# Editing a minibinder against an acyl carrier protein

The starting design is a 65-residue minibinder that rests its second and third helices against a largely helical surface of an acyl carrier protein from Pseudonocardiaceae.

Starting design: QRLRPLSRAERIALFAEMAEEYGESEELKEYFRYFFFEGPPDASAAQYRKAARLIARLYRRGLLF

Target: MNAVVVERAGEIKELVCRVLEIEPEKVSDTDLFTDDLGADSMKLIELLANLEIEFDVEIDEDEIERLVNLRGVYDVLSAALDA

The predicted pose of the binder on its target:
């Protein structure tokens, strides 16, 4: 796991919850954004773009399929930062 | 590498380009309009193009809602 992701995990969670409009207190790392937390599918595309902007990285569009929970977000960001 | 945000005029032109390239229906164009004009305000050209491709792909699979 890239050190930036480890150090900024709380900030990443706050960003995700803000974009997806979900309450941070209700979110585990493995809860599914859509099925468990009710997130809108368009908001996942917004999340991808917001992550790229915030962390100044490029995320491959096929990675959208991994943005299914917080663990997926951390893994995708870690891979992008390591690239 | 840091991506450059588009001006509003550039965003309008790119939206028209993507709508022409992918514009299978008015419903799909409305999803594009949402992202281009109500989504991230600082998105770059590459991000708008990527979003249009993702939106079109999910739309064709029946996964947008």
């Amino acid at each position: 796991m890239n050190a930036v992701v480890v150090e900024r995990a709380g900030e990443i969670k706050e960003l995700v919850c803000r974009v997806l409009e979900i309450e941070p207190e209700k979110v585990s790392d493995t809860d599914l954004f859509t099925d468990d937390l009710g997130a809108d599918s368009m908001k996942l595309i917004e999340l991808l773009a917001n992550l790229e902007i915030e962390f100044d990285v490029e995320i491959d569009e096929d990675e959208i399929e991994r943005l299914v929970n917080l663990r997926g977000v951390y893994d995708v960001l870690s891979a992008a930062l390591d690239a | 590498q840091r991506l450059r945000p588009l001006s509003r005029a550039e965003r309008i032109a790119l939206f028209a380009e993507m709508a022409e390239e992918y514009g299978e229906s008015e419903e799909l164009k409305e999803y594009f309009r949402y992202f281009f004009f109500e989504g991230p305000p600082d998105a770059s050209a590459a991000q708008y193009r990527k979003a249009a491709r993702l939106i079109a792909r999910l739309y064709r699979r029946g996964l947008l809602f």

The binder's F35, L54, I55 and L58 gather around target I45, while Y31, Y34 and L64 cover target M42. Along helix 3, K50, R53, R57 and R61 form salt bridges with target E52, E61, D62 and E65, respectively. The tail's backbone hydrogen-bonds to target S41.

Every structure and binding outcome here is a prediction from a modelled interface, not a measurement. Each candidate is built on the best design so far, the incumbent, and compared with it. Residues belong to the binder unless marked as the target's.

## 1. F35Y/L63W

With F35Y/L63W, predicted affinity is far lower. F35 originally lies against target I45 and E46, and the L63 backbone bonds to target S41. The candidate cannot be placed reliably, so there are no new contacts to explain the loss.

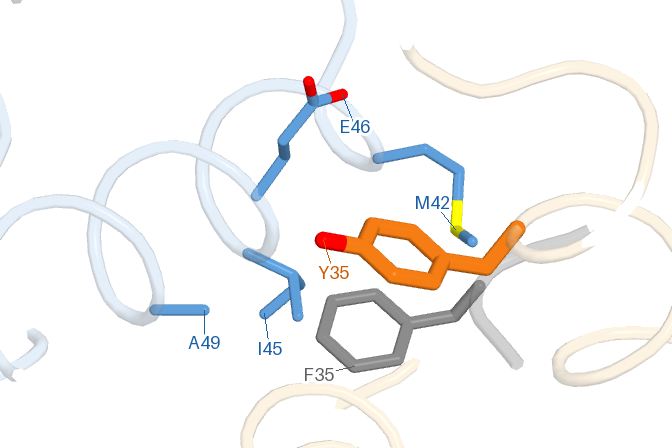
F35Y beside target M42, I45, E46 and A49, with the old side chain gray, the new one orange and target residues blue. In every panel, a dashed line is a polar contact in that particular model; the text follows the consensus of the predictions, so the two can differ.

## 2. R2K/D42Q/R53A

The calculation strongly disfavors R2K/D42Q/R53A. Alanine cannot reproduce the salt bridge from R53 to target E61, which may matter. However, the binding geometry is uncertain, leaving the fate of the contacts with target D56 and I53 unknown.

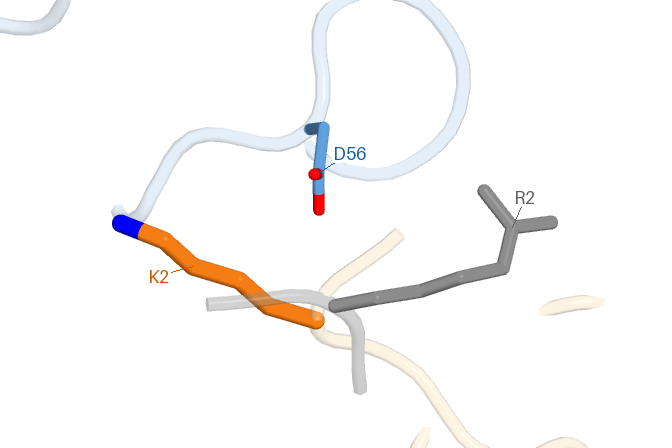
R2K near target D56, with the candidate laid onto the earlier pose.

## 3. F35Y/L54K

F35Y/L54K is predicted to be highly deleterious. Y35 keeps the old ring's partners, but K54 leaves target I45 and I64 and takes over K50's bonds to target E52 and the target I59 backbone. The binder seems to sacrifice hydrophobic packing for polar bonds it already has.

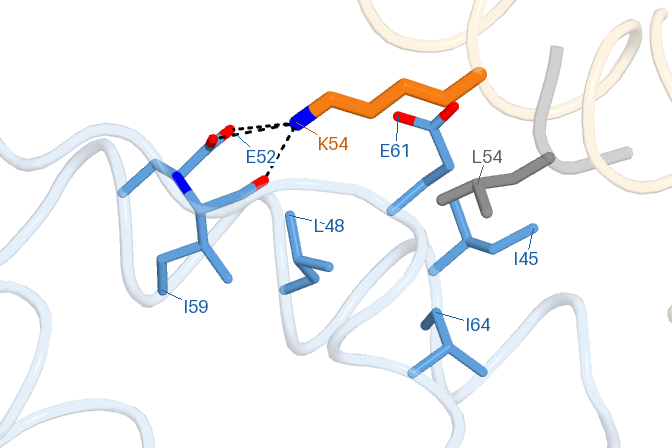
L54K among target I45, L48, E52, I59, E61 and I64.

## 4. Y31R/A51V/F65L

After Y31R/A51V/F65L, the modelled interface deteriorates sharply. R31 still meets target M42, while L65 loses the backbone bond to target S41. V51 settles on target I45 as F35 leaves it, which could reflect crowding, though no edit is tested alone.

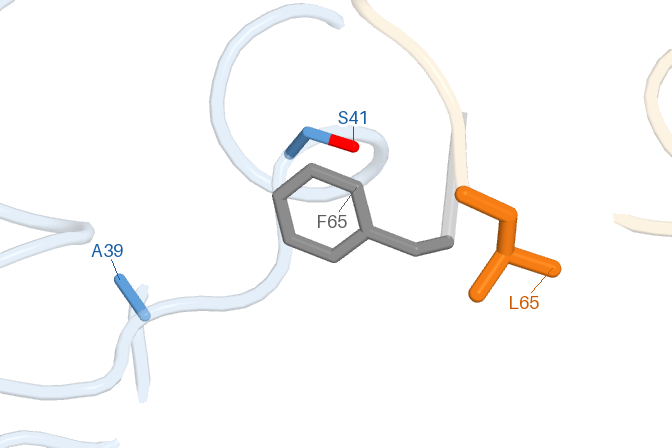
F65L near target A39 and S41.

## 5. D42N/A46R/Q47L

D42N/A46R/Q47L is favored by the calculation. R46 adds a salt bridge to target E58, L47 trades glutamine's hydrogen bonds for packing against target A49 and I53, and N42 remains peripheral. F35 also gains target M42 and A49. Both charge complementarity and nonpolar coverage plausibly help, and all three edits enter the incumbent.

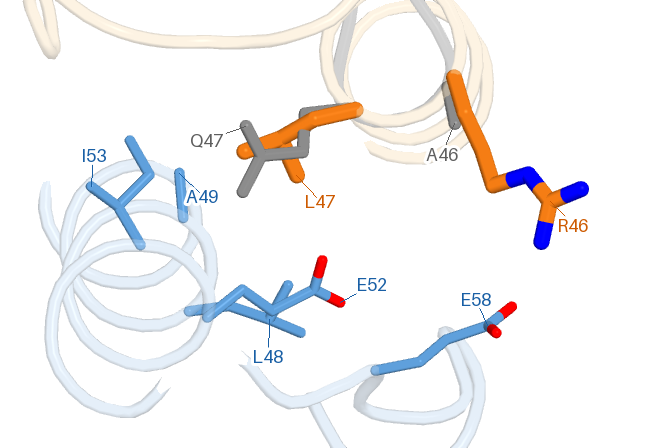
Q47L and A46R with target L48, A49, E52, I53 and E58.

## 6. L47V/L54Y/F65S

Predicted affinity is much lower for L47V/L54Y/F65S. The shorter V47 no longer reaches target I53, Y54 loses target E61, and S65 gives up the ring's packing around target S41. Thinner contact in several places may add up.

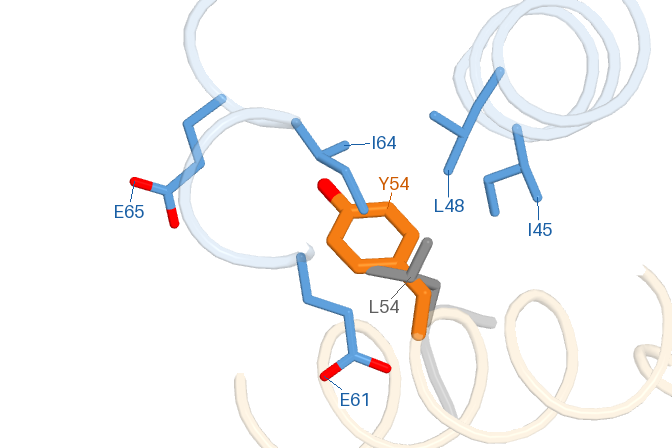
L54Y among target I45, L48, E61, I64 and E65.

## 7. R46N/R53K

The pair R46N/R53K is predicted to be deleterious. The salt bridges from these positions to target E58 and E61 both fade to glancing contacts. Since lysine retains the positive charge, arginine's reach or geometry may matter at position 53.

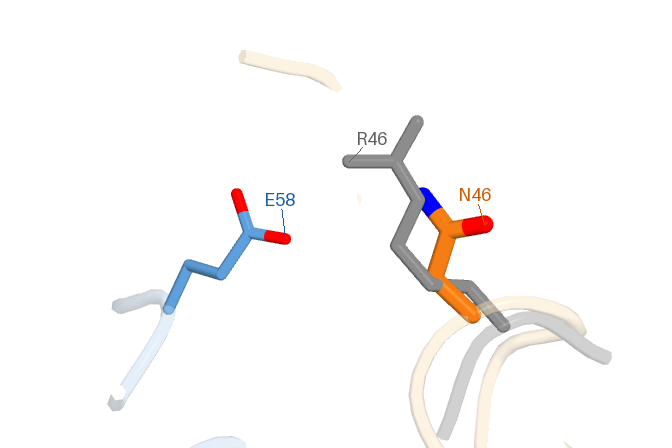
R46N near target E58.

## 8. I55Y/R57K/F65W

I55Y/R57K/F65W makes the modelled interface deteriorate greatly. Y55 retains target M42 and I45, but K57 loses the bridge to target D62, and W65 moves to target I64. The binder shifts, and Y34 parts from target K43 and E46, perhaps to accommodate the larger rings.

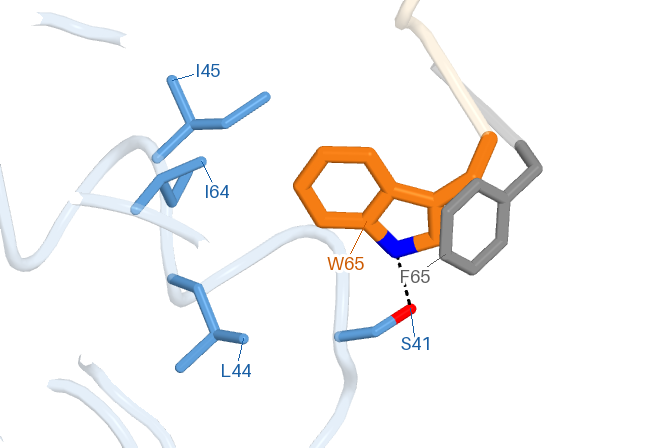
F65W with target S41, L44, I45 and I64, the old binder laid onto the new pose.

## 9. Y34E/N42W/R53Y

Y34E/N42W/R53Y is heavily disfavored by the calculation. E34 loses tyrosine's packing and its hydrogen bonds to target K43 and E46, and Y53 touches target E61 without a salt bridge. W42 reaches target E46 as the binder repositions. A more negative binder probably suits this acidic surface poorly.

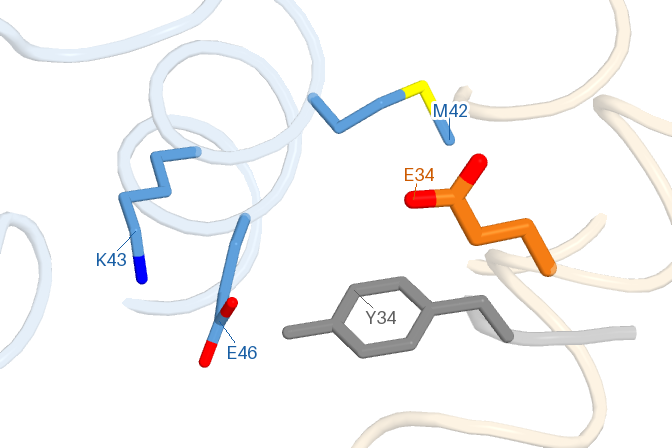
Y34E beside target M42, K43 and E46.

## 10. G39A/P40V

With G39A/P40V, predicted affinity is higher. Two residues that only graze the target give way to A39, resting on target E46, and V40, resting on target A49. This modest nonpolar packing at the end of helix 2 apparently outweighs lost polar bonds, including Y34 to target K43 and R61 to target E65. Both edits carry forward.

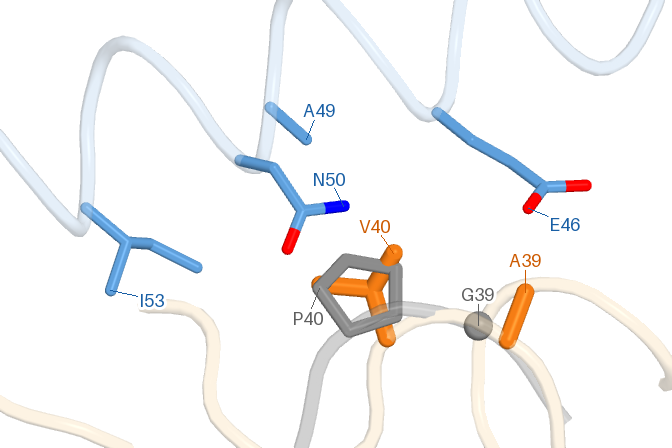
P40V and G39A with target E46, A49, N50 and I53.

## 11. L47F/R53N/L64V

The modelled interface deteriorates severely with L47F/R53N/L64V. F47 exchanges target I53 for target L48, N53 cannot keep the bridge to target E61, and V64 falls away from target M42. F35 also loses target A49, possibly displaced by the new ring.

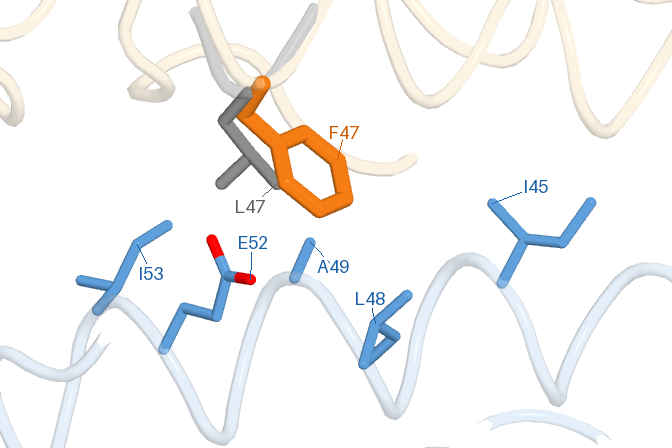
L47F among target I45, L48, A49, E52 and I53.

## 12. F35Y/A43M/I55Y

F35Y/A43M/I55Y is predicted to be strongly deleterious. In the incumbent, A43 is marginal, whereas F35 and I55 both cover target M42 and I45. Burying hydroxyl groups there could be costly, but no dependable pose emerges to check that idea.

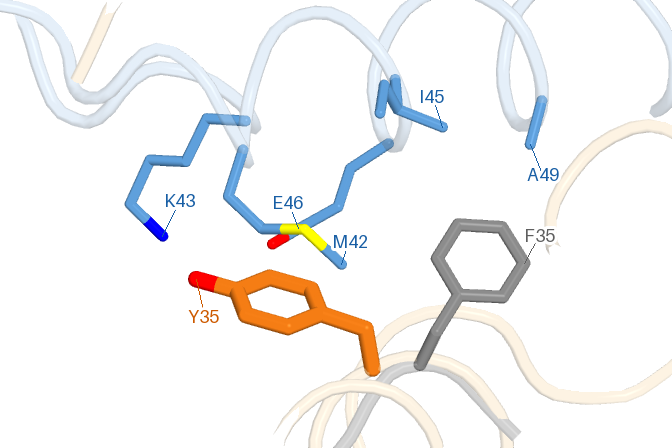
F35Y near target M42, K43, I45, E46 and A49, with the candidate laid onto the earlier pose.

## 13. F35S/R46G

For F35S/R46G, predicted affinity is far lower. Serine abandons the ring's spread across target M42, I45, E46 and A49, and glycine removes the bridge to target E58. Y34 also loses target E46, suggesting that the damage spreads along helix 2.

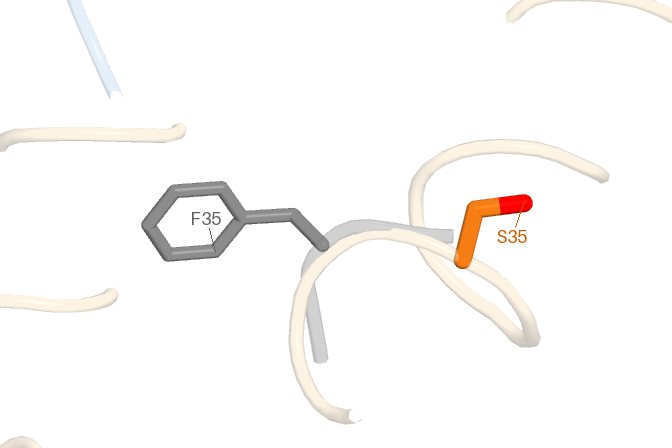
F35S, with the old binder laid onto the new pose and no target residue close enough to draw.

## 14. A16E/A45L/L47Q

The calculation disfavors A16E/A45L/L47Q. Positions 16 and 45 make no lasting target contact before or after. Restoring Q47 recovers a hydrogen bond to target E52 but forfeits leucine's packing on target A49, E52 and I53. This hints that packing is worth more here, although the other edits could act indirectly.

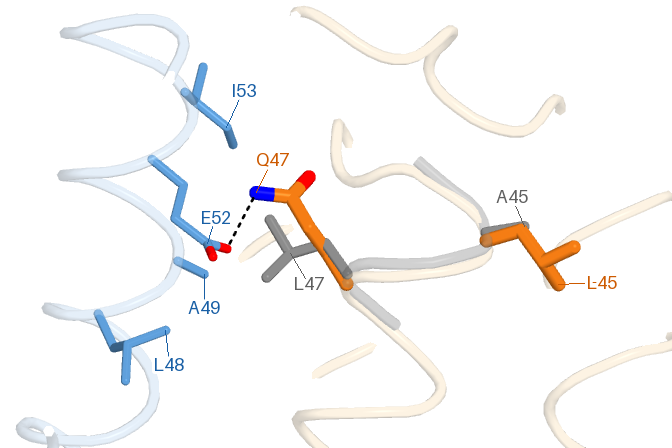
L47Q and A45L with target L48, A49, E52 and I53.

## 15. A39R/L54K/I55F

A39R/L54K/I55F gives much lower predicted affinity. R39 bridges to target D40 but sits near the like charge of target K43. K54 again deserts target I45 and I64 for polar partners, and F55 loses target M42. The new salt bridges seem a poor exchange for the hydrophobic center.

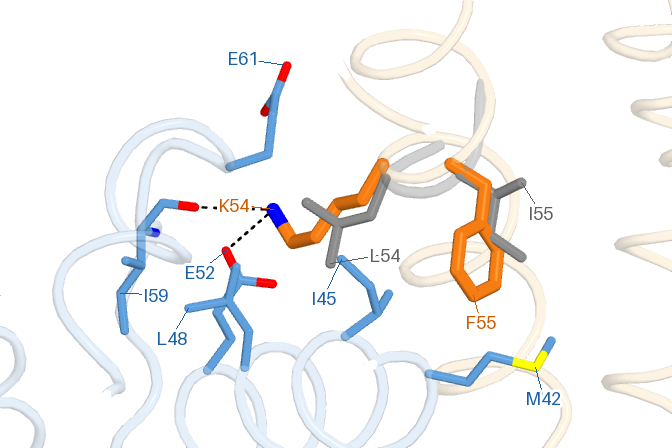
L54K and I55F with target M42, I45, L48, E52, I59 and E61, the old binder laid onto the new pose.

## 16. L3N/L58F/F65Q

Under L3N/L58F/F65Q, the modelled interface improves. Where L58 meets only target I45, F58 spans target S41, I45 and I64. N3 merely brushes the surface, while R2 and R61 gain bridges to target E58 and E65. Q65 disengages and L63 loses its bond to target S41, so these tail contacts appear dispensable here. The broader ring is a plausible contributor, though not isolated, and all three edits join the incumbent.

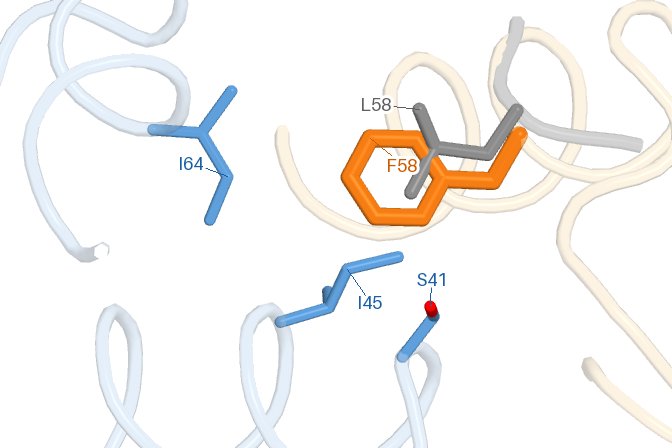
L58F with target S41, I45 and I64.

## 17. F35M/R46G/K50G

F35M/R46G/K50G is predicted to be severely deleterious. M35 only skims target M42, and the glycines erase the bridges to target E58 and E52, along with the bond to the target I59 backbone. The binder moves on the surface. Glycine's flexibility may also destabilize helix 3.

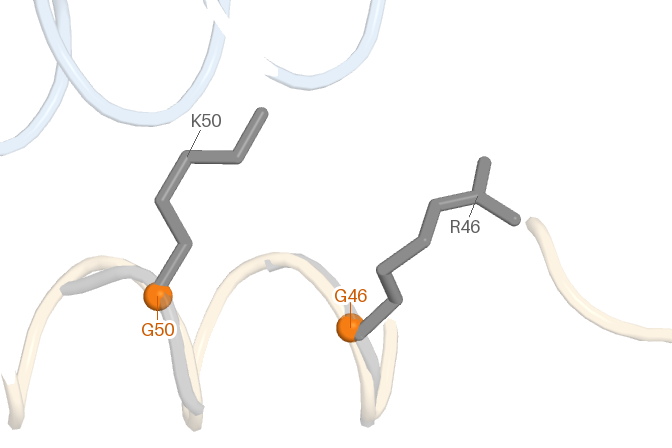
K50G and R46G, with the old binder laid onto the new pose and no target residue near enough to show.

## 18. V40L/L54A/L63Q

The calculation strongly disfavors V40L/L54A/L63Q. L40 adds target I53 and Q63 regains a backbone bond to target S41, but A54 loses target E61 and I64. The bonds from Y34 to target E46 and R57 to target E61 also disappear. An underfilled space at position 54 is a likely cost.

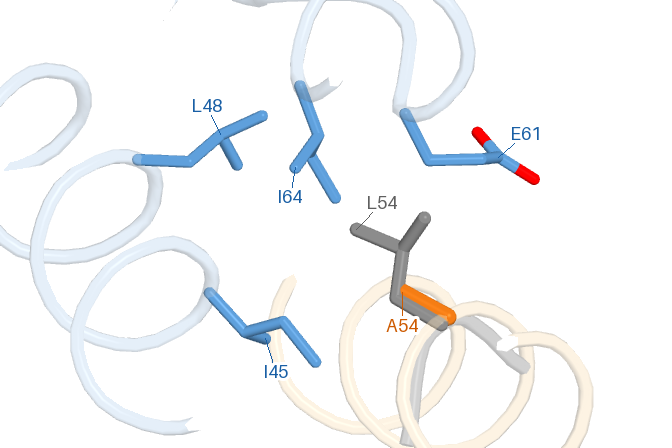
L54A among target I45, L48, E61 and I64.

## What this target wants

The best design is candidate 16, which carries L3N/G39A/P40V/D42N/A46R/Q47L/L58F/F65Q. Its predicted affinity is far higher than the starting design's, and its interface is modelled with confidence.

Final design: QRNRPLSRAERIALFAEMAEEYGESEELKEYFRYFFFEAVPNASARLYRKAARLIARFYRRGLLQ

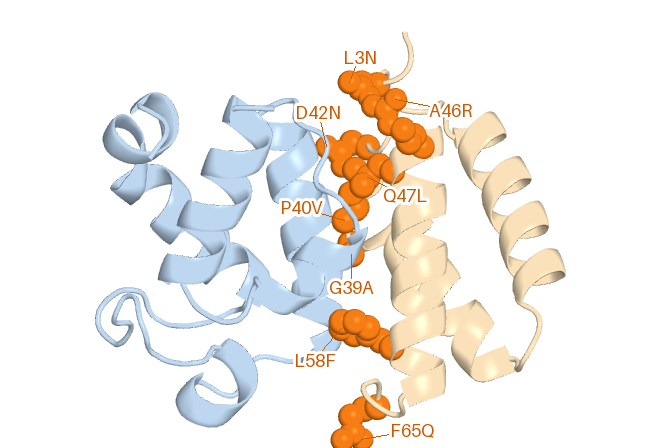
The final complex, with the target pale blue, the binder pale orange and side chains that differ from the start as orange spheres.

The predictions favor a fitted hydrophobic center over target M42, I45, A49, I53 and I64: phenylalanine at binder positions 35 and 58, leucine at 47 and 54, and isoleucine at 55. Small nonpolar residues at 39 and 40 extend the packing, while Y34 supplies both a ring and hydrogen bonds to target K43 and E46.

Around that center, they favor long, positive side chains. R2 and R46 pair with target E58, K50 with target E52, R53 with target E61, R57 with target E61 and D62, and R61 with target E65.

Because the edits come in groups, preferences at single positions remain inferences. Within that limit, the predictions argue against shrinking or hydroxylating F35, making position 54 charged, tiny or aromatic, placing a ring at 55, and shortening the basic side chains of helix 3.